# Mutating a nanobody against 4a-hydroxytetrahydrobiopterin dehydratase

The target is a bacterial 4a-hydroxytetrahydrobiopterin dehydratase: MNWEEKDNKLVKDFKFKDFSEAFAFLTRVAILAEKHNHHPEIYNVYNKISLSLTTHDSGSKVTDKDINLAKAIDGLS

The starting nanobody, numbered sequentially along its chain: QVQLVESGGGLVQAEGSLRLSCLVSGDVSNILFIGWYRQAPGKQREFVARIFSKGSLDYADSVRGRFTISKDNSKKTLYLQMGSLQPEDTAVYYCRLFSKSSYWGQGTQVTVSS

Predicted complex (target, then binder):
Amino acid sequence: MNWEEKDNKLVKDFKFKDFSEAFAFLTRVAILAEKHNHHPEIYNVYNKISLSLTTHDSGSKVTDKDINLAKAIDGLS
Amino acid sequence: QVQLVESGGGLVQAEGSLRLSCLVSGDVSNILFIGWYRQAPGKQREFVARIFSKGSLDYADSVRGRFTISKDNSKKTLYLQMGSLQPEDTAVYYCRLFSKSSYWGQGTQVTVSS
């Protein structure tokens, strides 16, 4: 696991074999984000991805929306 | 296996106080938070309070200032000190530990009479 709470966000880093595997993971994350109507910050360089989750309309803090999406994303791995 | 067992619920008059306990048994790595949720009859389970593993505390607006969450790592116990209780606080209270997945206790009933 390795989601952690940092500065009112849930953050996790991921590493893949190459860019195509990382981007495939991101497309699955995008589908989950739309299903949950809750969207992460996404940073990607080559095979590395950082995801950050927070709820802006609650004063930019971690809520159950973030926790539920994080759980769903962990299900992809 | 991780198990969570809540205790301390009961019947209390409005403006009264209760302290809930949640005993955590077993080991789990990479805990993100431990906290309390509650569910009143006919309603969805709602967040009450949590402690993130780095120590930050979070409370639902409806309980801020009245409830205090704390933990005792030596006893592996999470607490919820509930003060100024009102009838709308009547619910089953659940302990939740989140890591890769959620672990839930069986719940303890809190009933606040007017």

Nothing here was measured: all structures and effects on binding are a model's predictions.

## S99G

What does S99G do in the nanobody's CDR3?

Result: Computed binding is essentially unchanged. Neither serine nor glycine keeps steady contact with the target, so the starting design remains the template for further mutation.

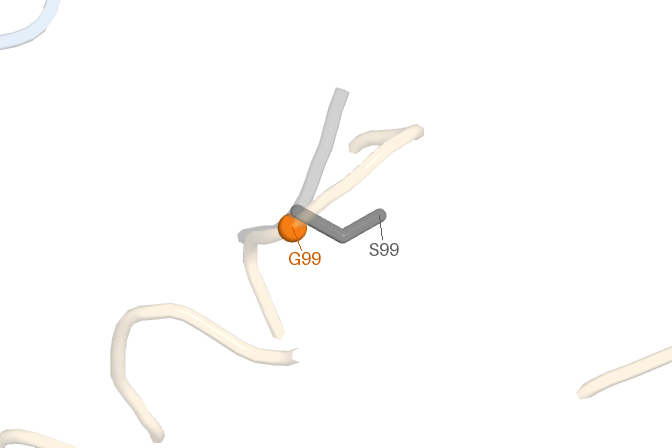
S99G, with no target residue near enough to draw; close-ups show old side chains in gray, new ones in orange and target residues in blue. These views use one predicted model apiece and draw its polar contacts as dashes; only those that persist from model to model count as bonds in the text.

## F52Y+S56G+F98I+K100N

How does F52Y+S56G+F98I+K100N, spanning CDR2 and CDR3, fare?

Result: The mutant scores far below the template and is dropped. In the template, F52 rests against target E5 and V62, S56 hydrogen-bonds to E5, F98 lies against I67 and K71, and K100 grazes K71. The mutant cannot be placed reliably, and no single mutation can be blamed.

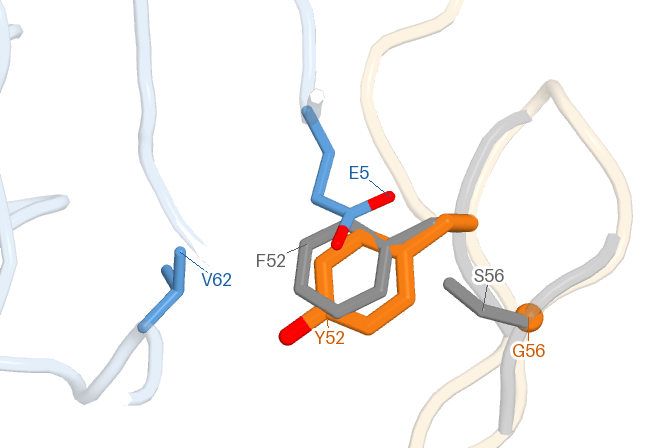
F52Y and S56G near target E5 and V62, with the mutant laid onto the template's pose.

## F52G

What happens with F52G in CDR2?

Result: Computed binding goes down sharply, and the template stays. Glycine removes the ring that covers target E5 and V62, and no dependable binding position emerges. That packing probably helps anchor the nanobody.

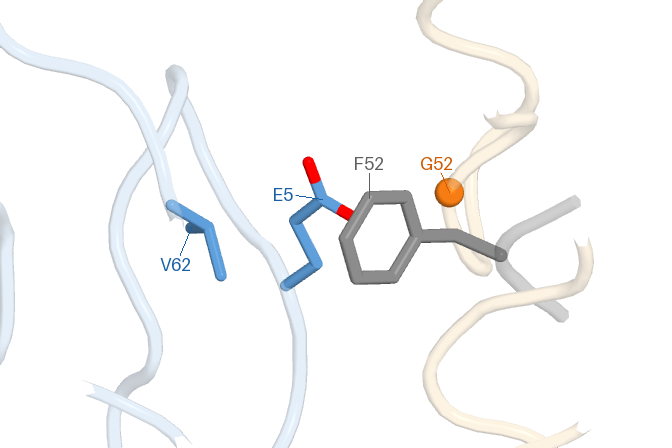
F52G with target E5 and V62.

## K54S

How does K54S in CDR2 compare with the template?

Result: It is predicted to stabilize the complex and becomes the template. The lysine's salt bridge with target E4 gives way to a serine hydrogen bond with E5. A short hydroxyl side chain may suit this spot better than a long, flexible one that must be held still to pair its charge.

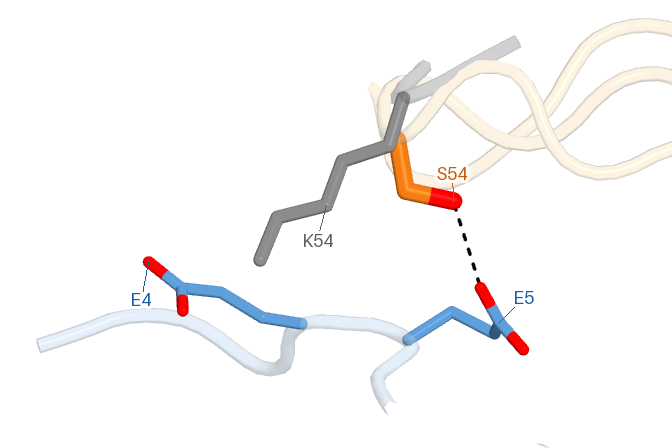
K54S with target E4 and E5.

## L32Y

What is the effect of L32Y in CDR1?

Result: The mutation is computed to be highly unfavorable and is not kept. Leucine nestles against target E4 and L10, whereas the tyrosine mutant has no trustworthy placement. The larger, more polar ring may not fit there.

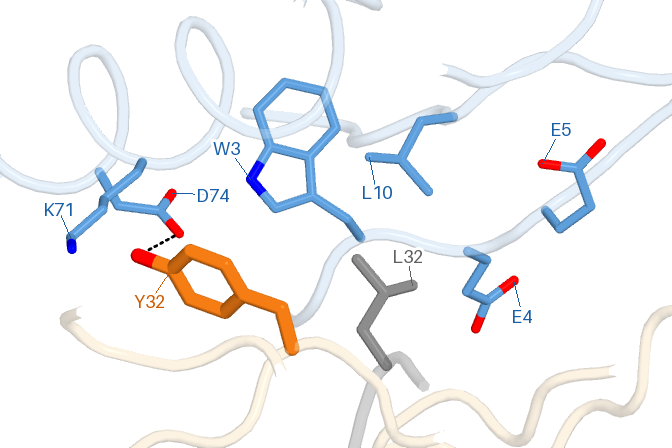
L32Y with target W3, E4, E5, L10, K71 and D74.

## F33V

What follows from F33V in CDR1?

Result: The mutant is expected to be a weaker binder and is set aside. Phenylalanine packs against target I67, which valine hardly reaches. New packing appears elsewhere (binder L32 on target W3, R50 on I67, S102 on K71) but apparently does not make up for the missing ring.

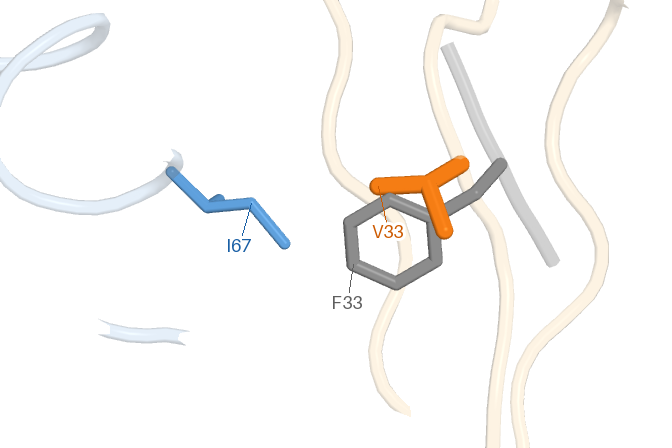
F33V with target I67.

## S54N

What does S54N do in CDR2?

Result: It is predicted to destabilize the complex severely, so serine stays. S54 hydrogen-bonds to target E5, while the asparagine mutant cannot be positioned with confidence. Asparagine also donates hydrogen bonds, and the longer lysine is tolerated here, so neither contacts nor size alone explain the drop.

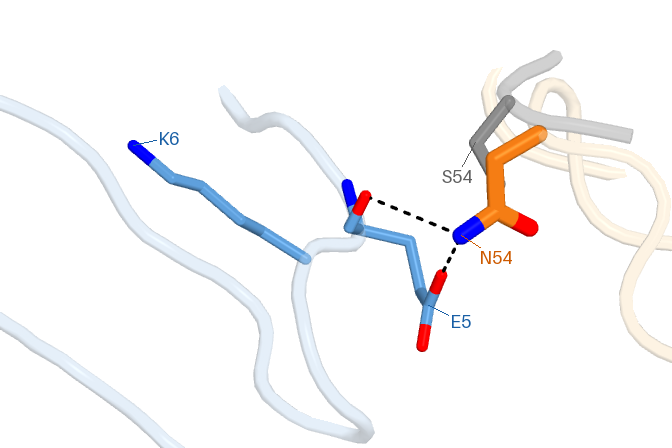
S54N with target E5 and K6.

## F98E

How does F98E in CDR3 change the prediction?

Result: Computed binding goes up, making this the new template. Phenylalanine lies against target I67 and K71. Glutamate keeps the I67 packing and forms a salt bridge with K71, while binder R96 gains one with target D64. Glutamate likely suits the site because its carbon stem meets the isoleucine and its charged tip meets the lysine.

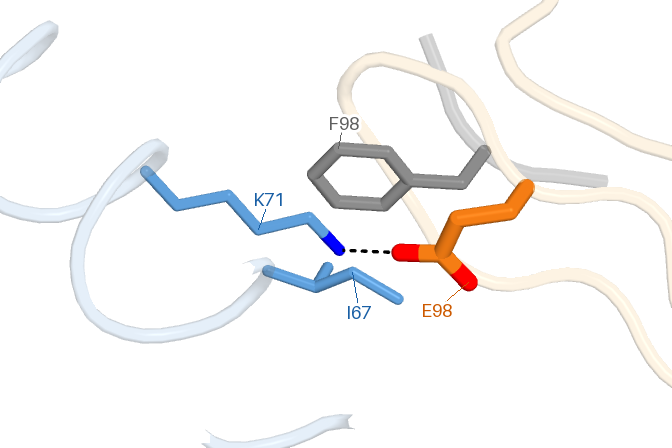
F98E with target I67 and K71.

## N30E+F33Y+S56A+R96H

What comes of N30E+F33Y+S56A+R96H, across all three CDRs?

Result: The mutant scores below the template and is discarded. N30 contacts target M1 and N2, but E30 holds only N2, through packing and a backbone hydrogen bond. Y33 still packs on I67. A56 loses the hydrogen bond to E5, H96 loses the salt bridge to D64, and binder E98 slips off I67. The lost polar contacts are plausible causes, though none is isolated.

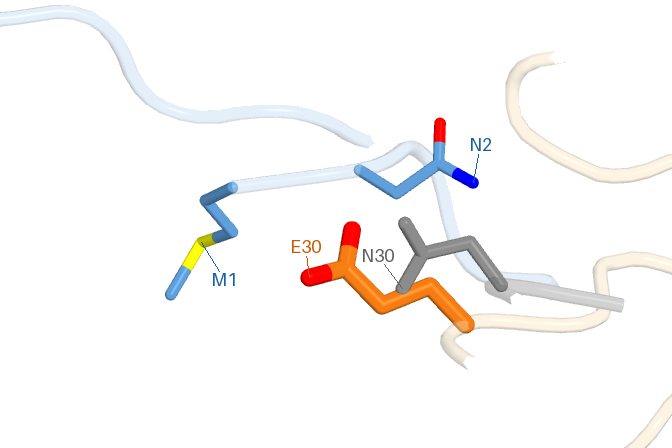
N30E with target M1 and N2.

## N30G+I31P+L32W+F33V

How does CDR1 respond to N30G+I31P+L32W+F33V?

Result: Computed binding goes down steeply, and the template is retained. In the template, N30 touches target M1 and N2, L32 meets M1 and L10, F33 meets I67, and I31 has no lasting contact. The mutant's position is unresolved. F33V is already unfavorable alone, and tryptophan's bulk or a reshaped loop could add to the loss.

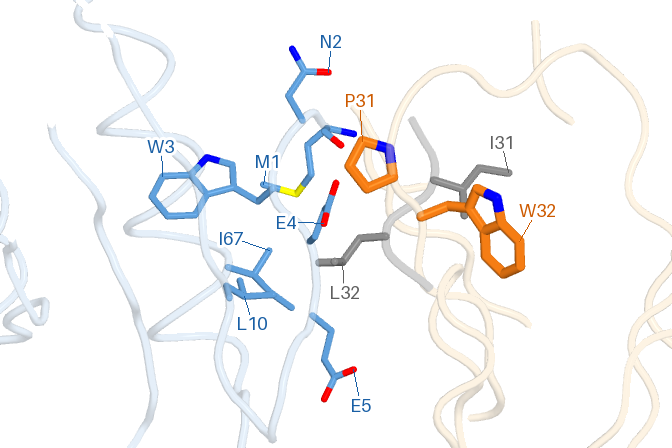
L32W and I31P near target M1, N2, W3, E4, E5, L10 and I67, with the mutant laid onto the template's pose.

## S99G+K100D+S101E+S102E

What does S99G+K100D+S101E+S102E do in CDR3?

Result: The mutant is expected to be a stronger binder, and all four mutations enter the template. The old residues only brush target K71 and, at 99 and 100, M1. Now G99 and D100 hydrogen-bond to the M1 backbone, E102 forms a salt bridge with K71, and E101 has no steady partner. An acidic loop plausibly complements K71, even though binder R96 now sits near that like charge. The credit belongs to the group.

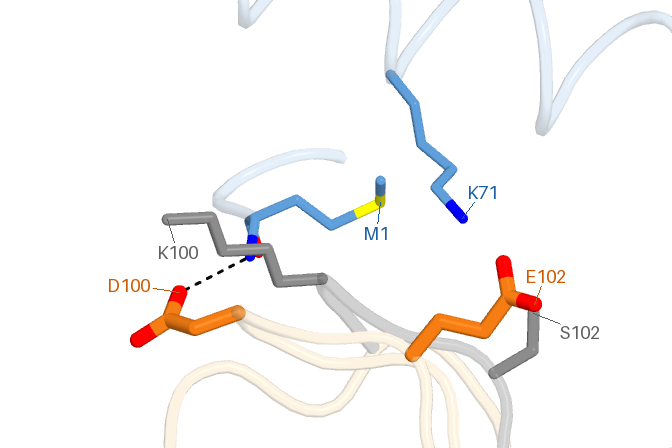
K100D and S102E with target M1 and K71.

## N30G

What is the outcome of N30G in CDR1?

Result: It scores level with the template and is not adopted. Asparagine's packing on target M1 is replaced by a backbone-to-backbone hydrogen bond with the same residue, suggesting that this side chain is dispensable.

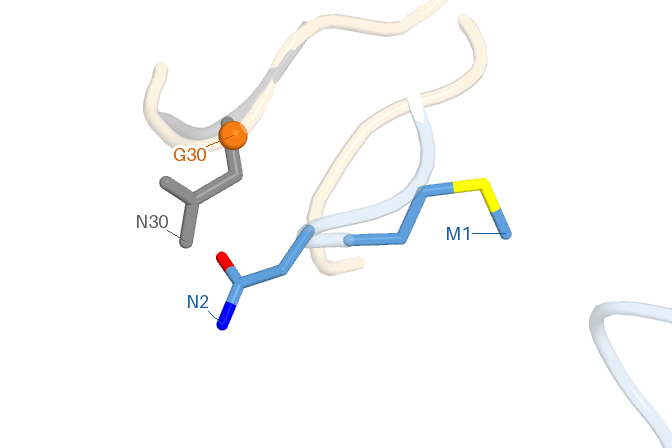
N30G with target M1 and N2.

## R96G

How does R96G in CDR3 fare?

Result: The mutation is computed to be unfavorable, so arginine stays. Glycine removes the like charge near target K71 and makes no steady contact itself. Binder E98 gains packing on M1, but framework Y37 loses its packing on target D64. Arginine may support the surrounding interface in a way that outweighs the repulsion.

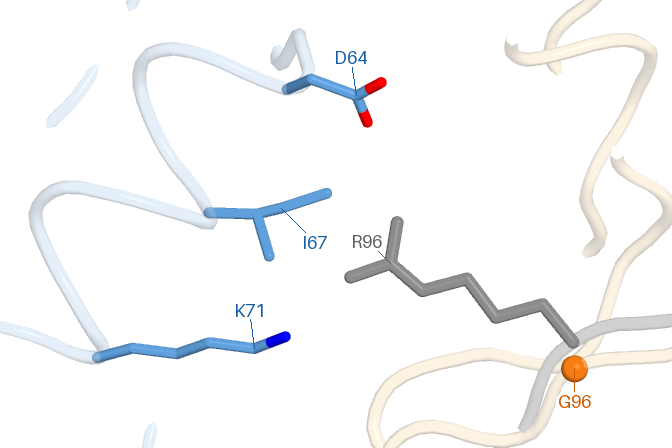
R96G with target D64, I67 and K71.

## L32W+R50F+F52M+E98W

What happens with L32W+R50F+F52M+E98W, spread over the three CDRs?

Result: The set is predicted to destabilize the complex greatly and is dropped. It replaces L32 against target M1, E4 and L10, and F52 against E5 and V62. It also removes the charges that pair R50 with D64 and E98 with K71. No reliable complex emerges, so the individual costs are unknown.

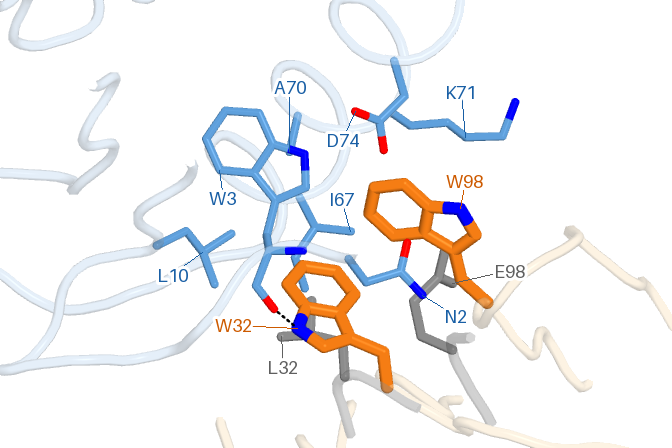
E98W and L32W with target N2, W3, L10, I67, A70, K71 and D74.

## D58N

What is the effect of D58N in CDR2?

Result: Computed binding goes up, and the mutant becomes the template. Aspartate forms a salt bridge with target K61, whereas asparagine only skims V62. The binder's framework D61 takes over the pairing with target K61. That arrangement may be more comfortable, though the contacts do not show why.

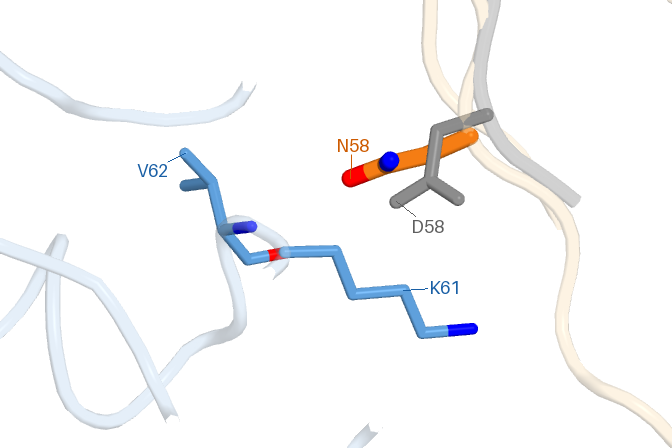
D58N with target K61 and V62.

## D100N

What does D100N do in CDR3?

Result: Computed binding holds about steady, and D100 is kept. Both side chains hydrogen-bond to the backbone of target M1, so this contact appears not to need a charge.

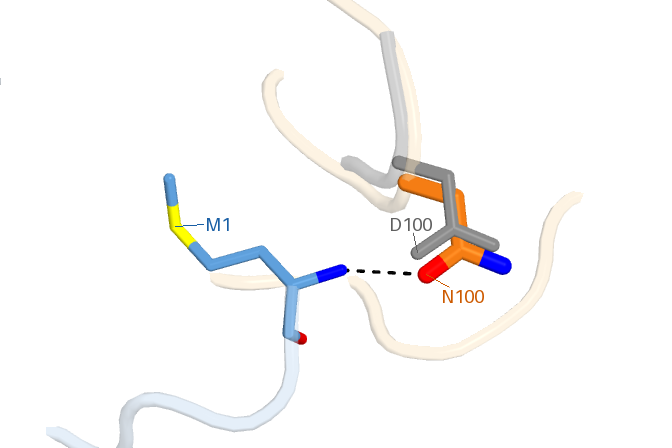
D100N with target M1.

## What the target wants from a binder

The best design carries K54S+D58N+F98E+S99G+K100D+S101E+S102E. It scores far above the starting nanobody, and its interface is predicted with confidence.

Its sequence is: QVQLVESGGGLVQAEGSLRLSCLVSGDVSNILFIGWYRQAPGKQREFVARIFSSGSLNYADSVRGRFTISKDNSKKTLYLQMGSLQPEDTAVYYCRLEGDEEYWGQGTQVTVSS

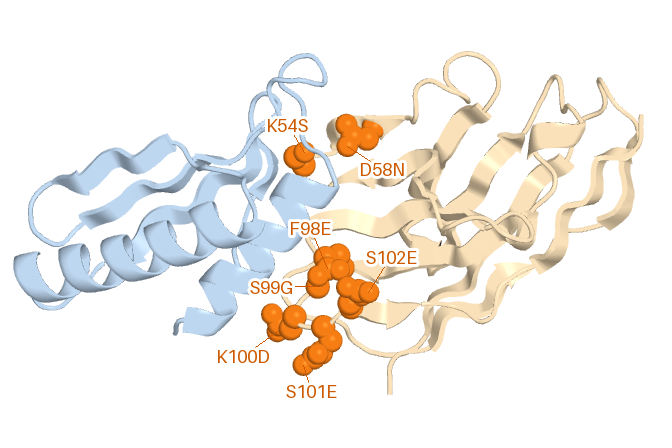
The final complex, with the target in pale blue, the binder in pale orange and side chains that differ from the start as orange spheres.

The predictions favor well-fitted hydrophobic packing: binder L32 against target M1, E4 and L10, an aromatic ring at 33 against I67, and F52 against E5 and V62. Around these, they favor serine at 54, which joins S56 in hydrogen-bonding to target E5.

They also favor an acidic CDR3, with E98 and E102 pairing with target K71, and neutral asparagine at 58, with binder D61 pairing with target K61. Binder R50 and Y37 hold target D64 throughout the comparison of first and final designs, though neither is tested alone. Position 100 accepts aspartate or asparagine against the M1 backbone, and 30 tolerates glycine.

The predictions argue against tyrosine at 32, asparagine at 54, and shrinking F33, F52 or R96. Contacts alone can mislead: giving up the salt bridge at 54 or 58 raises computed binding, while removing the seemingly repulsive R96 lowers it.